# A minibinder for a Eubacterium DUF4358 domain-containing protein

Target sequence: MKKLFAILVCGLMITVSGCGSNKSDNETTQSSQNVESKSVKDIYASVSTMAEGKLTELDPQYLSNYYGIDTADLDEYVFAQSDTPESSAETIIIIKSADTSKFDSYKTSFENYKKQKSQELTNYNLPDQAKLVDKSKVVEKGNYLYLVISKNADEIIDTIEKNI

Starting binder: SKIEENMQIVQRVRQILQQQRLKILEEVREETKGDENGEEIIKEAARNLLKIEIEIIRALIKAL

Co-folded model of the target and the binder:
């Protein structure tokens, strides 16, 4: 019986095994130039190495289809989560928009996300990760809105704020 | 709107997956009752189900 449960769960994993790492893309160059104000992508590149684990940027449809944030309203954004989301809640979201009229709505969306994520992690016996989510803050500064969930959140936030 | 419709689809699929997860974990809990390794088996099953759910939701979001 125990082997059947493990096999059943592993079988589900196998069926989902599409290669999740096909997010290639290539580009071409490191286009990050020495401009006076860094782009959100460049800020993320600076802080992504400060994360405990490896993060993956998610497609723009995550902000819209999962969080209700229309990316057409944003000037720039990044949304990245842990490569091992089944064991790590580590997350970096950075949004920039000259029009801040929807920032209160976006903050509400992120707070609802945190509440759902924390409950999910608690229910799945990851209370230390749920604690990281609970401690995190949705921060607004000027034209920027950001959320950092990480053991290293303070240092990551300091770096974001030095570059905006 | 299209964004609101897509959010409803994603939330409905999440609810279905969450219901399936709870059923599977309850079955694992019953099957491992009294097993000295039962808590570890339940933790491993929970991690695998969470990974599968996240991957399914990611695929759904890209397809919408």
């Amino acid at each position: 019986m125990k082997k059947l449960f493990a096999i059943l769960v592993c079988g589900l994993m196998i069926t989902v095994s599409g290669c999740g790492s096909n997010k290639s893309d290539n580009e071409t160059t490191q286009s990050s130039q020495n401009v006076e104000s860094k782009s959100v992508k460049d800020i993320y590149a600076s802080v992504s190495t400060m994360a405990e684990g490896k993060l993956t940027e998610l497609d723009p449809q995550y902000l819209s289809n999962y969080y209700g944030i229309d990316t057409a309203d944003l000037d720039e954004y990044v949304f990245a989560q842990s490569d091992t989301p089944e064991s790590s809640a580590e997350t970096i979201i950075i949004i920039k928009s000259a029009d801040t009229s929807k920032f209160d709505s976006y903050k509400t969306s992120f707070e609802n996300y945190k509440k759902q994520k924390s409950q999910e992690l608690t229910n799945y016996n990851l209370p230390d990760q749920a604690k990281l989510v609970d401690k995190s803050k949705v921060v607004e500064k000027g034209n920027y809105l950001y959320l950092v969930i990480s053991k290293n959140a303070d240092e990551i936030i300091d770096t974001i704020e030095k570059n905006i | 709107s299209k964004i609101e419709e897509n959010m409803q689809i994603v939330q409905r699929v999440r609810q279905i997956l969450q219901q399936q997860r709870l059923k599977i974990l309850e079955e694992v809990r019953e099957e491992t009752k009294g097993d000295e390794n039962g808590e570890e088996i339940i933790k491993e099953a929970a991690r695998n189900l969470l990974k599968i759910e996240i991957e399914i939701i990611r695929a759904l979001i890209k397809a919408l």

All structures and binding outcomes here are computed predictions rather than measurements.

## The target's Tyr124 and Tyr62 patches

How do the binder mutations Met7Phe and Leu50Tyr together affect binding strength? Predicted strength increases. On the binder's first helix, Phe7 lies against target Tyr66 and Tyr67, where methionine met Tyr67 and Gly68. On the second, Tyr50 keeps leucine's contacts with target Glu86, Glu120 and Tyr124, reaches Leu121 and Leu126, and hydrogen-bonds to Lys117 and Glu120. A ring with a hydroxyl plausibly suits this mixed surface, but the pose also shifts, and neither mutation can take sole credit. Both enter the template, the best design so far.

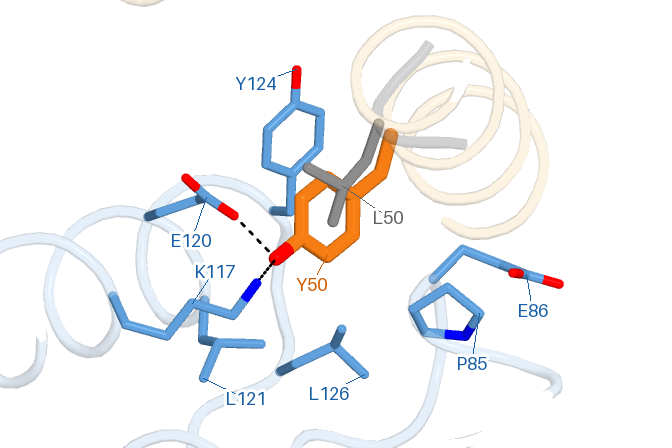
Leu50Tyr, with the old side chain gray, the new one orange and target residues blue, including Glu86, Lys117, Glu120 and Tyr124. These views use one predicted model apiece and draw its polar contacts as dashes; a bond that most other predictions lack is treated as absent in the text.

Which binds more tightly, the Lys62Asp variant or the template? The variant is predicted to, and Asp62 is kept. At the end of the second helix, lysine formed a salt bridge with target Asp59. Aspartate puts a like charge there but hydrogen-bonds to target Tyr62, while binder Arg58 gains a backbone hydrogen bond with that tyrosine. These bonds may outweigh the repulsion and the contacts lost at target Asn65 and Tyr66.

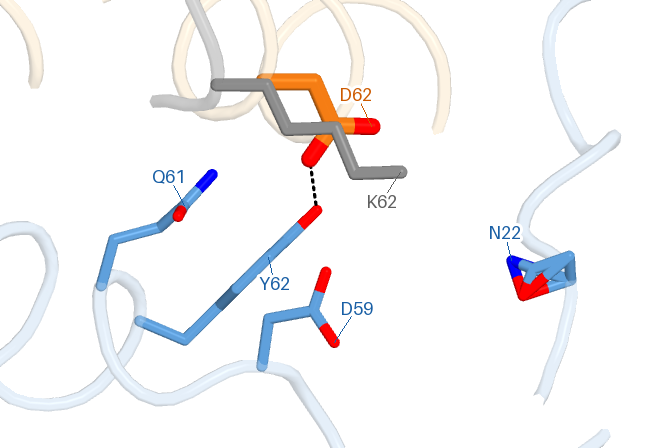
Lys62Asp beside target Asp59, Gln61 and Tyr62.

Is binding tighter or looser after Tyr50Gln? Much looser, by prediction, so Tyr50 stays. Glutamine touches target Glu86 and Tyr124 and bonds to the Pro85 backbone, but gives up Leu121, Leu126 and the hydrogen bonds to Lys117 and Glu120. A polar tip alone apparently cannot replace the ring's reach and packing.

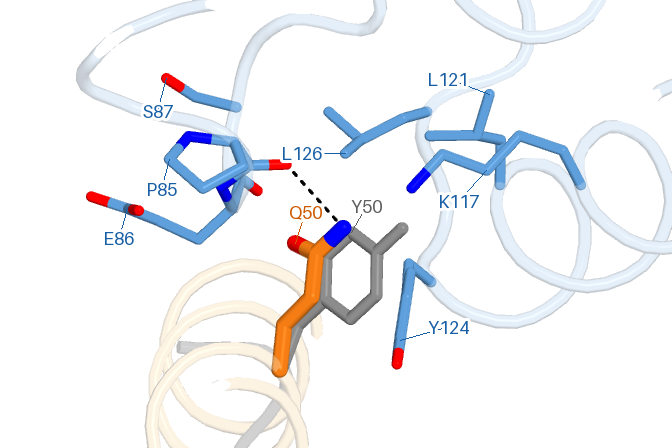
Tyr50Gln among target Pro85, Glu86, Lys117, Leu121, Tyr124 and Leu126.

What does Glu53Gln do to affinity? It raises predicted affinity and joins the template. The second-helix glutamate sat close to target Glu120, negative against negative. Glutamine retains the packing and hydrogen bond with target Tyr124 and also bonds to Glu120. Turning a repulsion into a hydrogen bond, with almost no change in shape, likely explains the gain.

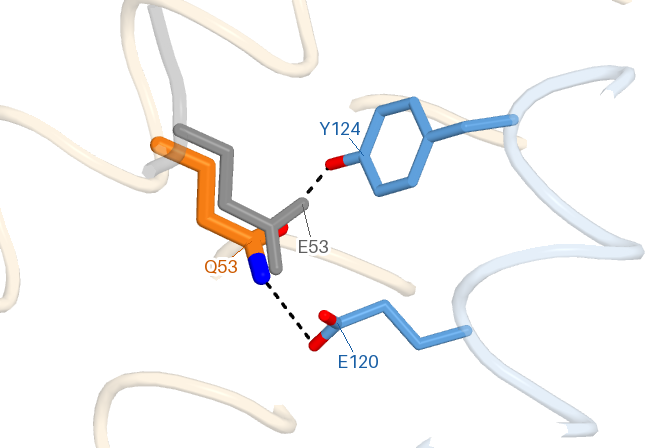
Glu53Gln beside target Glu120 and Tyr124.

## Along the two binder helices

What is the impact of Ile42Thr on binding strength? Predicted strength decreases, and Ile42 stays. Neither side chain at this second-helix position makes lasting contact with the target, so the contacts offer no explanation. A smaller, polar residue might support the binder's own fold less well.

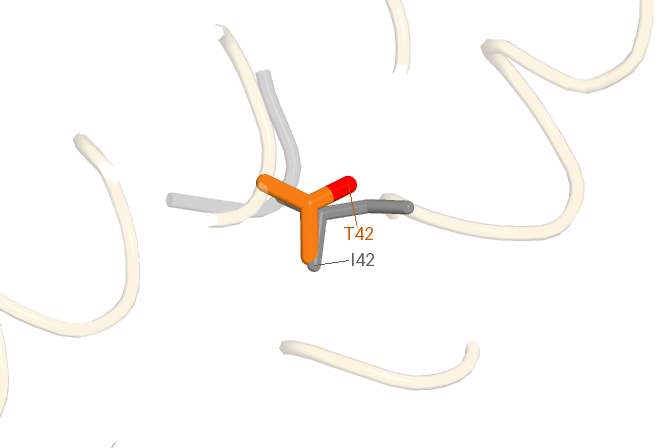
Ile42Thr, with no target residue near enough to draw.

Does the Leu25Phe variant or the template hold the target more tightly? Neither; the predictions look equivalent, and Leu25 remains. The first-helix leucine grazes target Asn123, whereas phenylalanine rests on Tyr124. Binder Arg21 also replaces Leu22 against Asn123, so contacts seem to be traded without net benefit.

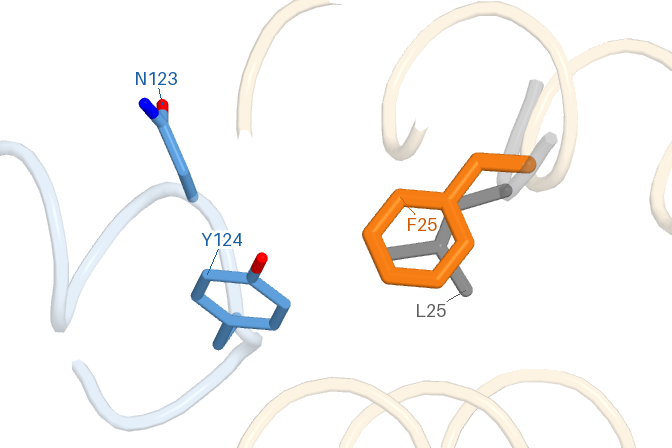
Leu25Phe near target Asn123 and Tyr124.

Tighter or looser after Ile61Leu? The modelled binding is looser, so Ile61 is retained. Near the end of the second helix, isoleucine nestles against target Gln61, Tyr62, Asn65 and Tyr66. Leucine keeps only Tyr62 and Asn65, the pose shifts, and binder Ile3 leaves target Ser64 and Asp70. Since the two residues are isomers, the position of the branch probably matters here.

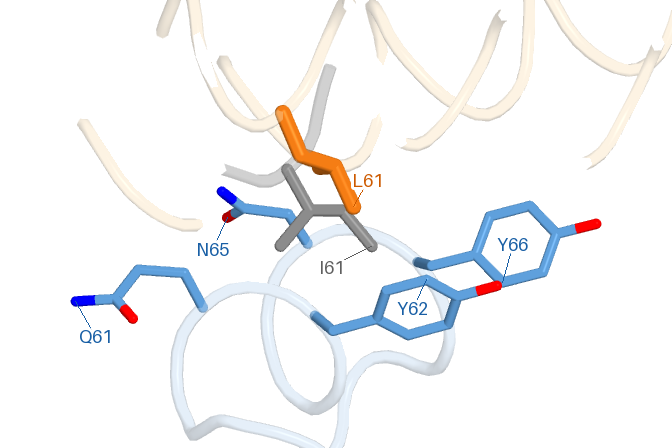
Ile61Leu against target Gln61, Tyr62, Asn65 and Tyr66.

What happens to affinity with Ile3Leu? Predicted affinity holds steady, and the template keeps Ile3. Both residues, at the start of the first helix, contact target Ser64 and Asp70. This spot seems less particular about branching than position 61.

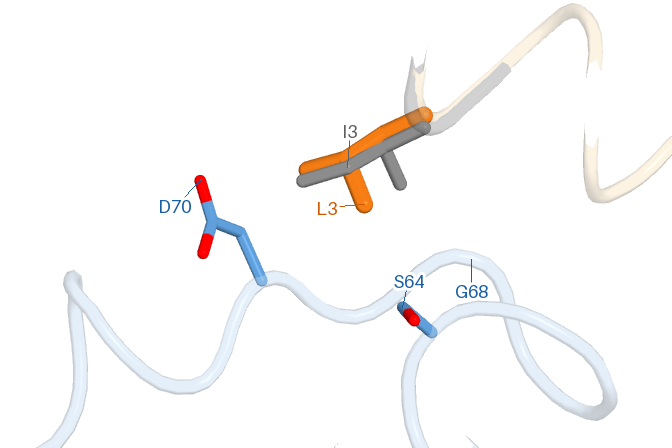
Ile3Leu near target Ser64, Gly68 and Asp70.

How does Glu31Gln affect binding strength? Computed strength is essentially unaffected, and Glu31 stays. Late in the first helix, glutamate only brushes target Phe5, and glutamine has no persistent partner. There is apparently little to lose.

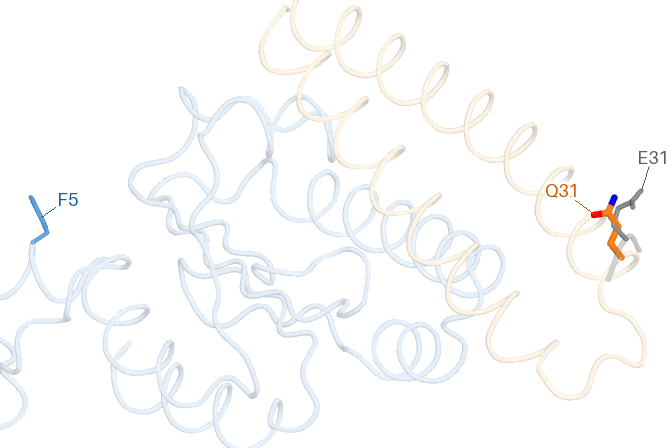
Glu31Gln near target Phe5.

Which binds better, the Lys43His variant or the template? They are predicted to be about equal, so Lys43 remains. The second-helix lysine skims target Asn125, and histidine skims Leu126 as well. Binder Arg47 gains backbone hydrogen bonds at target Glu86 and Tyr124 and contact with Leu126, yet these bring no evident advantage.

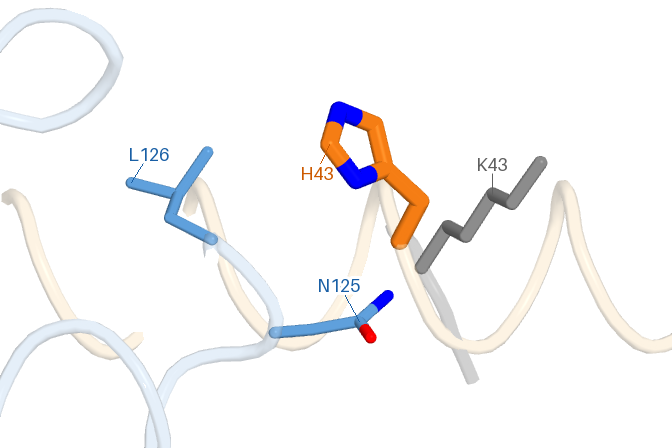
Lys43His beside target Asn125 and Leu126.

## Around target Asn123 and the N-terminal segment

Does Gln18Arg make binding tighter or looser? The prediction is far looser, and Gln18 stays. From the middle of the first helix, glutamine lies against target Glu120 and hydrogen-bonds to Asn123. Arginine might seem a natural partner for glutamate, but it holds neither contact. Binder Leu22 also loses target Asn123, and Ala46 loses Tyr124, suggesting that the longer side chain fits poorly and unsettles its surroundings.

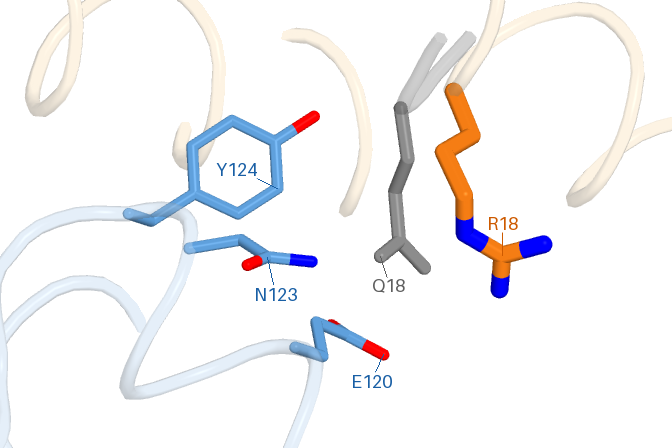
Gln18Arg near target Glu120, Asn123 and Tyr124.

What does Glu27Met do to affinity? It leaves predicted affinity about where it was, and is not adopted. The first-helix glutamate rests on target Phe5, but methionine, though more hydrophobic, finds no stable contact. Binder Arg47 gains a hydrogen bond to target Ser87, so either these changes offset each other or both matter little.

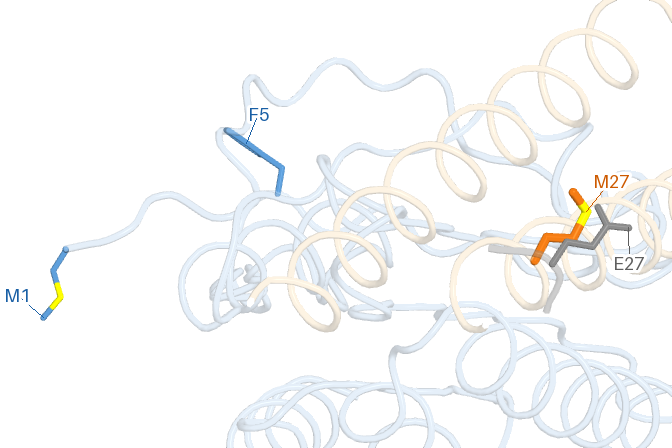
Glu27Met near target Met1 and Phe5.

How does binding strength respond to Asn48Ile? It is predicted to change little, so Asn48 stays. This second-helix asparagine lightly touches target Leu12 and Met13. Isoleucine matches their greasy character but never settles against them, which may be why it adds nothing.

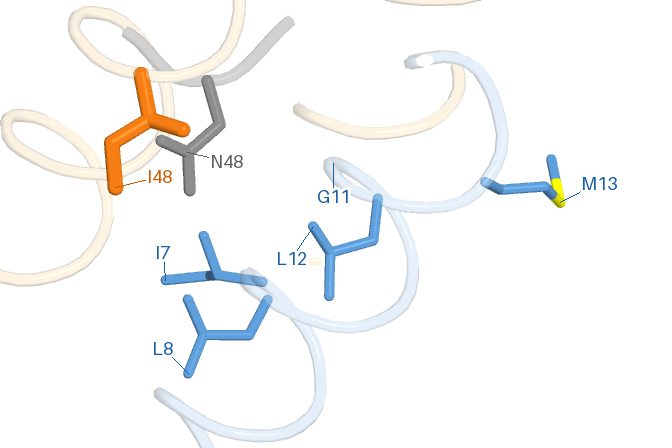
Asn48Ile near target Leu12 and Met13.

Is the Leu22Ile variant or the template the tighter binder? The predictions do not separate them, and Leu22 remains. Either side chain reaches from the first helix to target Asn123, so this contact appears to tolerate both shapes.

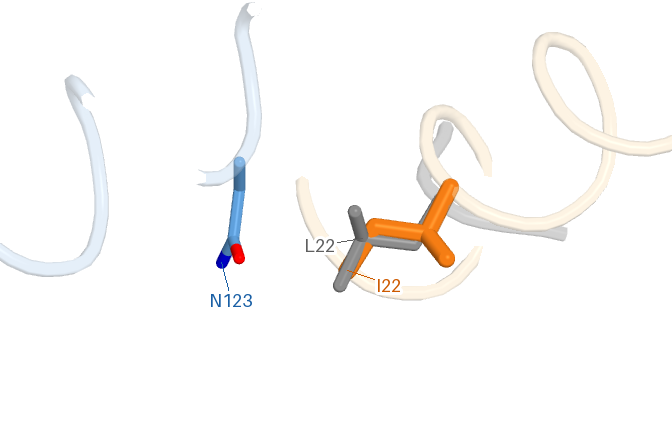
Leu22Ile beside target Asn123.

## Across the target's Tyr66, Phe5 and Tyr124 surfaces

Tighter or looser after Phe7Lys? Neither, in the prediction, and Phe7 is kept. Phenylalanine covers target Tyr66, Tyr67 and Gly68; lysine covers Asn65, Tyr66 and Tyr67, while binder Gln11 loses its bond to the Asn65 backbone. Lysine's long carbon chain may supply enough packing to make a ring unnecessary.

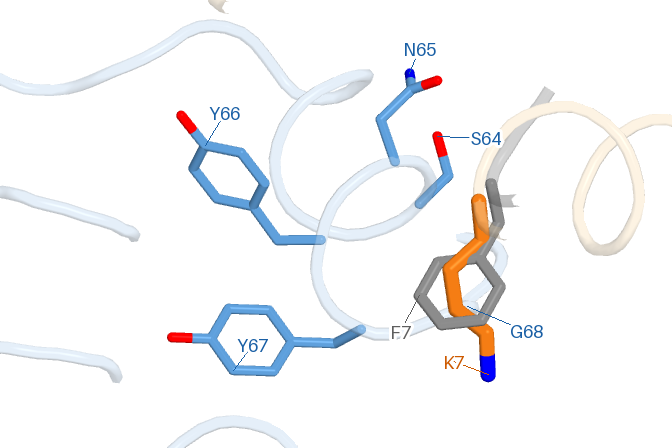
Phe7Lys against target Asn65, Tyr66, Tyr67 and Gly68.

What does Glu31Asp do to affinity? Expected affinity stays about the same, and so Glu31 remains. The shorter acid gives up the faint contact with target Phe5. As with glutamine here, that loss seems inconsequential.

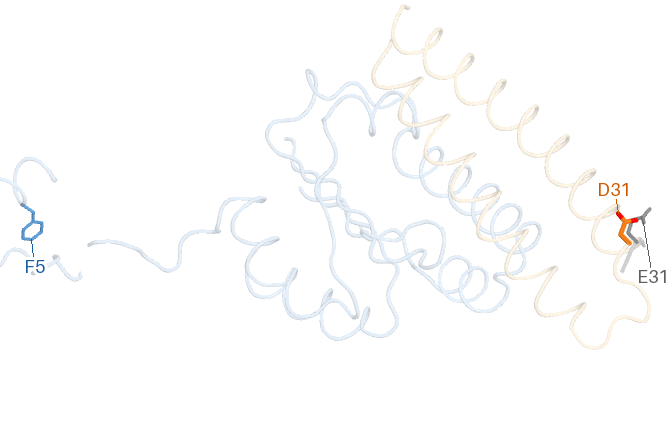
Glu31Asp near target Phe5.

What effect does Glu55Met have on binding strength? None of note is predicted, and the template keeps Glu55. Neither side chain consistently engages the target from this second-helix position, so exchanging a charge for a hydrophobic group presumably has little to act on.

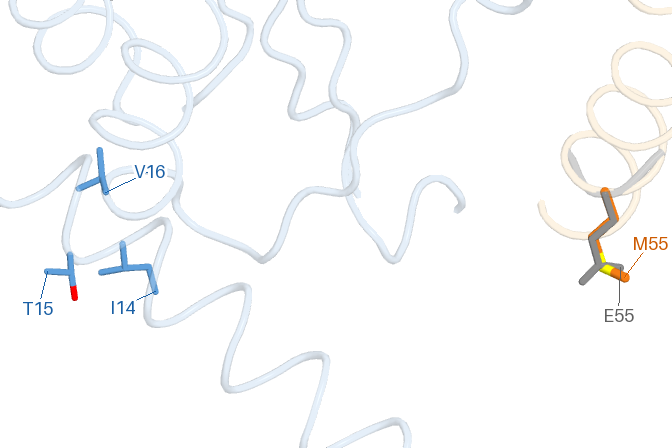
Glu55Met near target Ile14, Thr15 and Val16.

Which binds more tightly, the template or a variant with both Gln18Tyr and Glu31Ala? The template, by a wide predicted margin, so neither mutation is kept. Tyr18 contacts and hydrogen-bonds to target Asn123 but loses glutamine's contact with Glu120, while Ala31 leaves Phe5. Binder Leu22 and Ala46 lose the same contacts as with Arg18. The mutations are not tested separately, but that resemblance, and the tolerance of position 31, point toward the bulkier residue at 18.

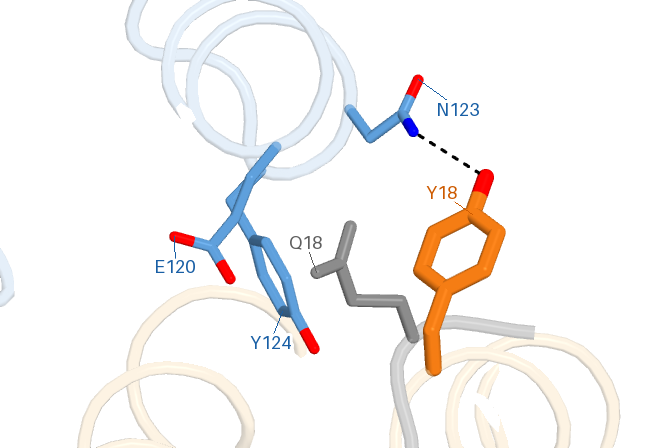
Gln18Tyr near target Glu120, Asn123 and Tyr124.

Is binding tighter or looser after Arg21Asn? Much tighter, according to the prediction, and Asn21 enters the template. Arginine on the first helix lay against target Tyr124; asparagine keeps that contact and adds a hydrogen bond. Binder Gln11 also gains a hydrogen bond to target Gln116, and Arg14 packs against it. The compact amide may let this helix seat better.

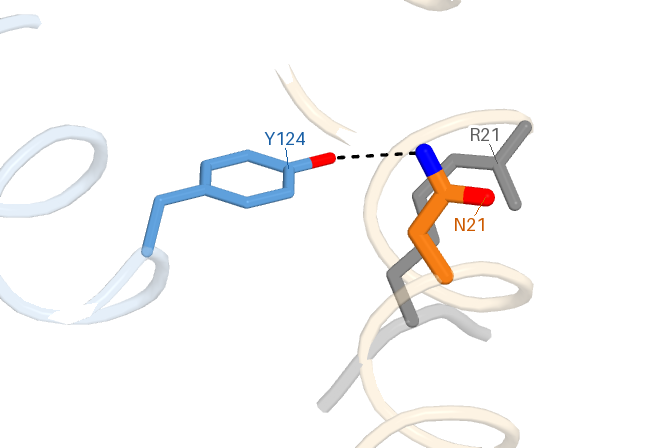
Arg21Asn beside target Tyr124.

## What this target wants from a binder

The best design carries Met7Phe, Arg21Asn, Leu50Tyr, Glu53Gln and Lys62Asp. It is predicted to bind far better than the starting binder, with a confidently modelled interface.

Final binder: SKIEENFQIVQRVRQILQQQNLKILEEVREETKGDENGEEIIKEAARNLYKIQIEIIRALIDAL

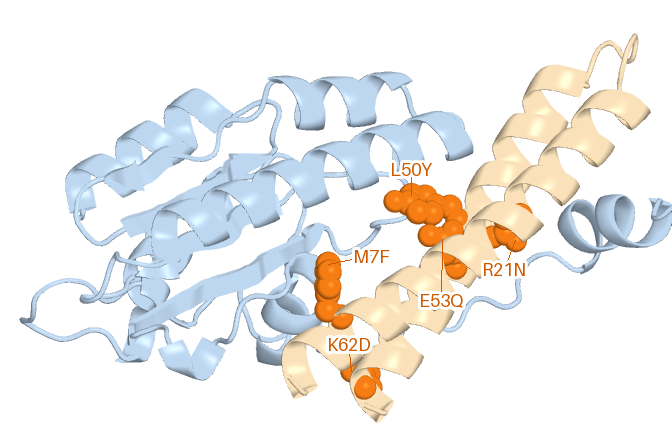
The final complex, with the target pale blue, the binder pale orange and side chains that differ from the start as orange spheres.

The predictions favor a close fit around target Glu120 and Tyr124. Binder position 50 does best with tyrosine, which combines broad packing with hydrogen bonds. Around it, neutral amides are preferred: Gln18 toward target Glu120 and Asn123, Asn21 toward Tyr124, and Gln53 toward both Glu120 and Tyr124.

At the patch around target Tyr62, the predictions favor isoleucine at binder position 61 and a hydrogen-bonding aspartate at 62. Binder Ile42 is also worth keeping despite its lack of target contact. The substitutions tried singly at binder positions 3, 7, 22, 25, 27, 31, 43, 48 and 55 make little predicted difference.

The predictions argue against bulky residues at binder position 18, glutamine in place of the ring at 50, an acid at 53 facing target Glu120, arginine at 21, threonine at 42 and leucine at 61.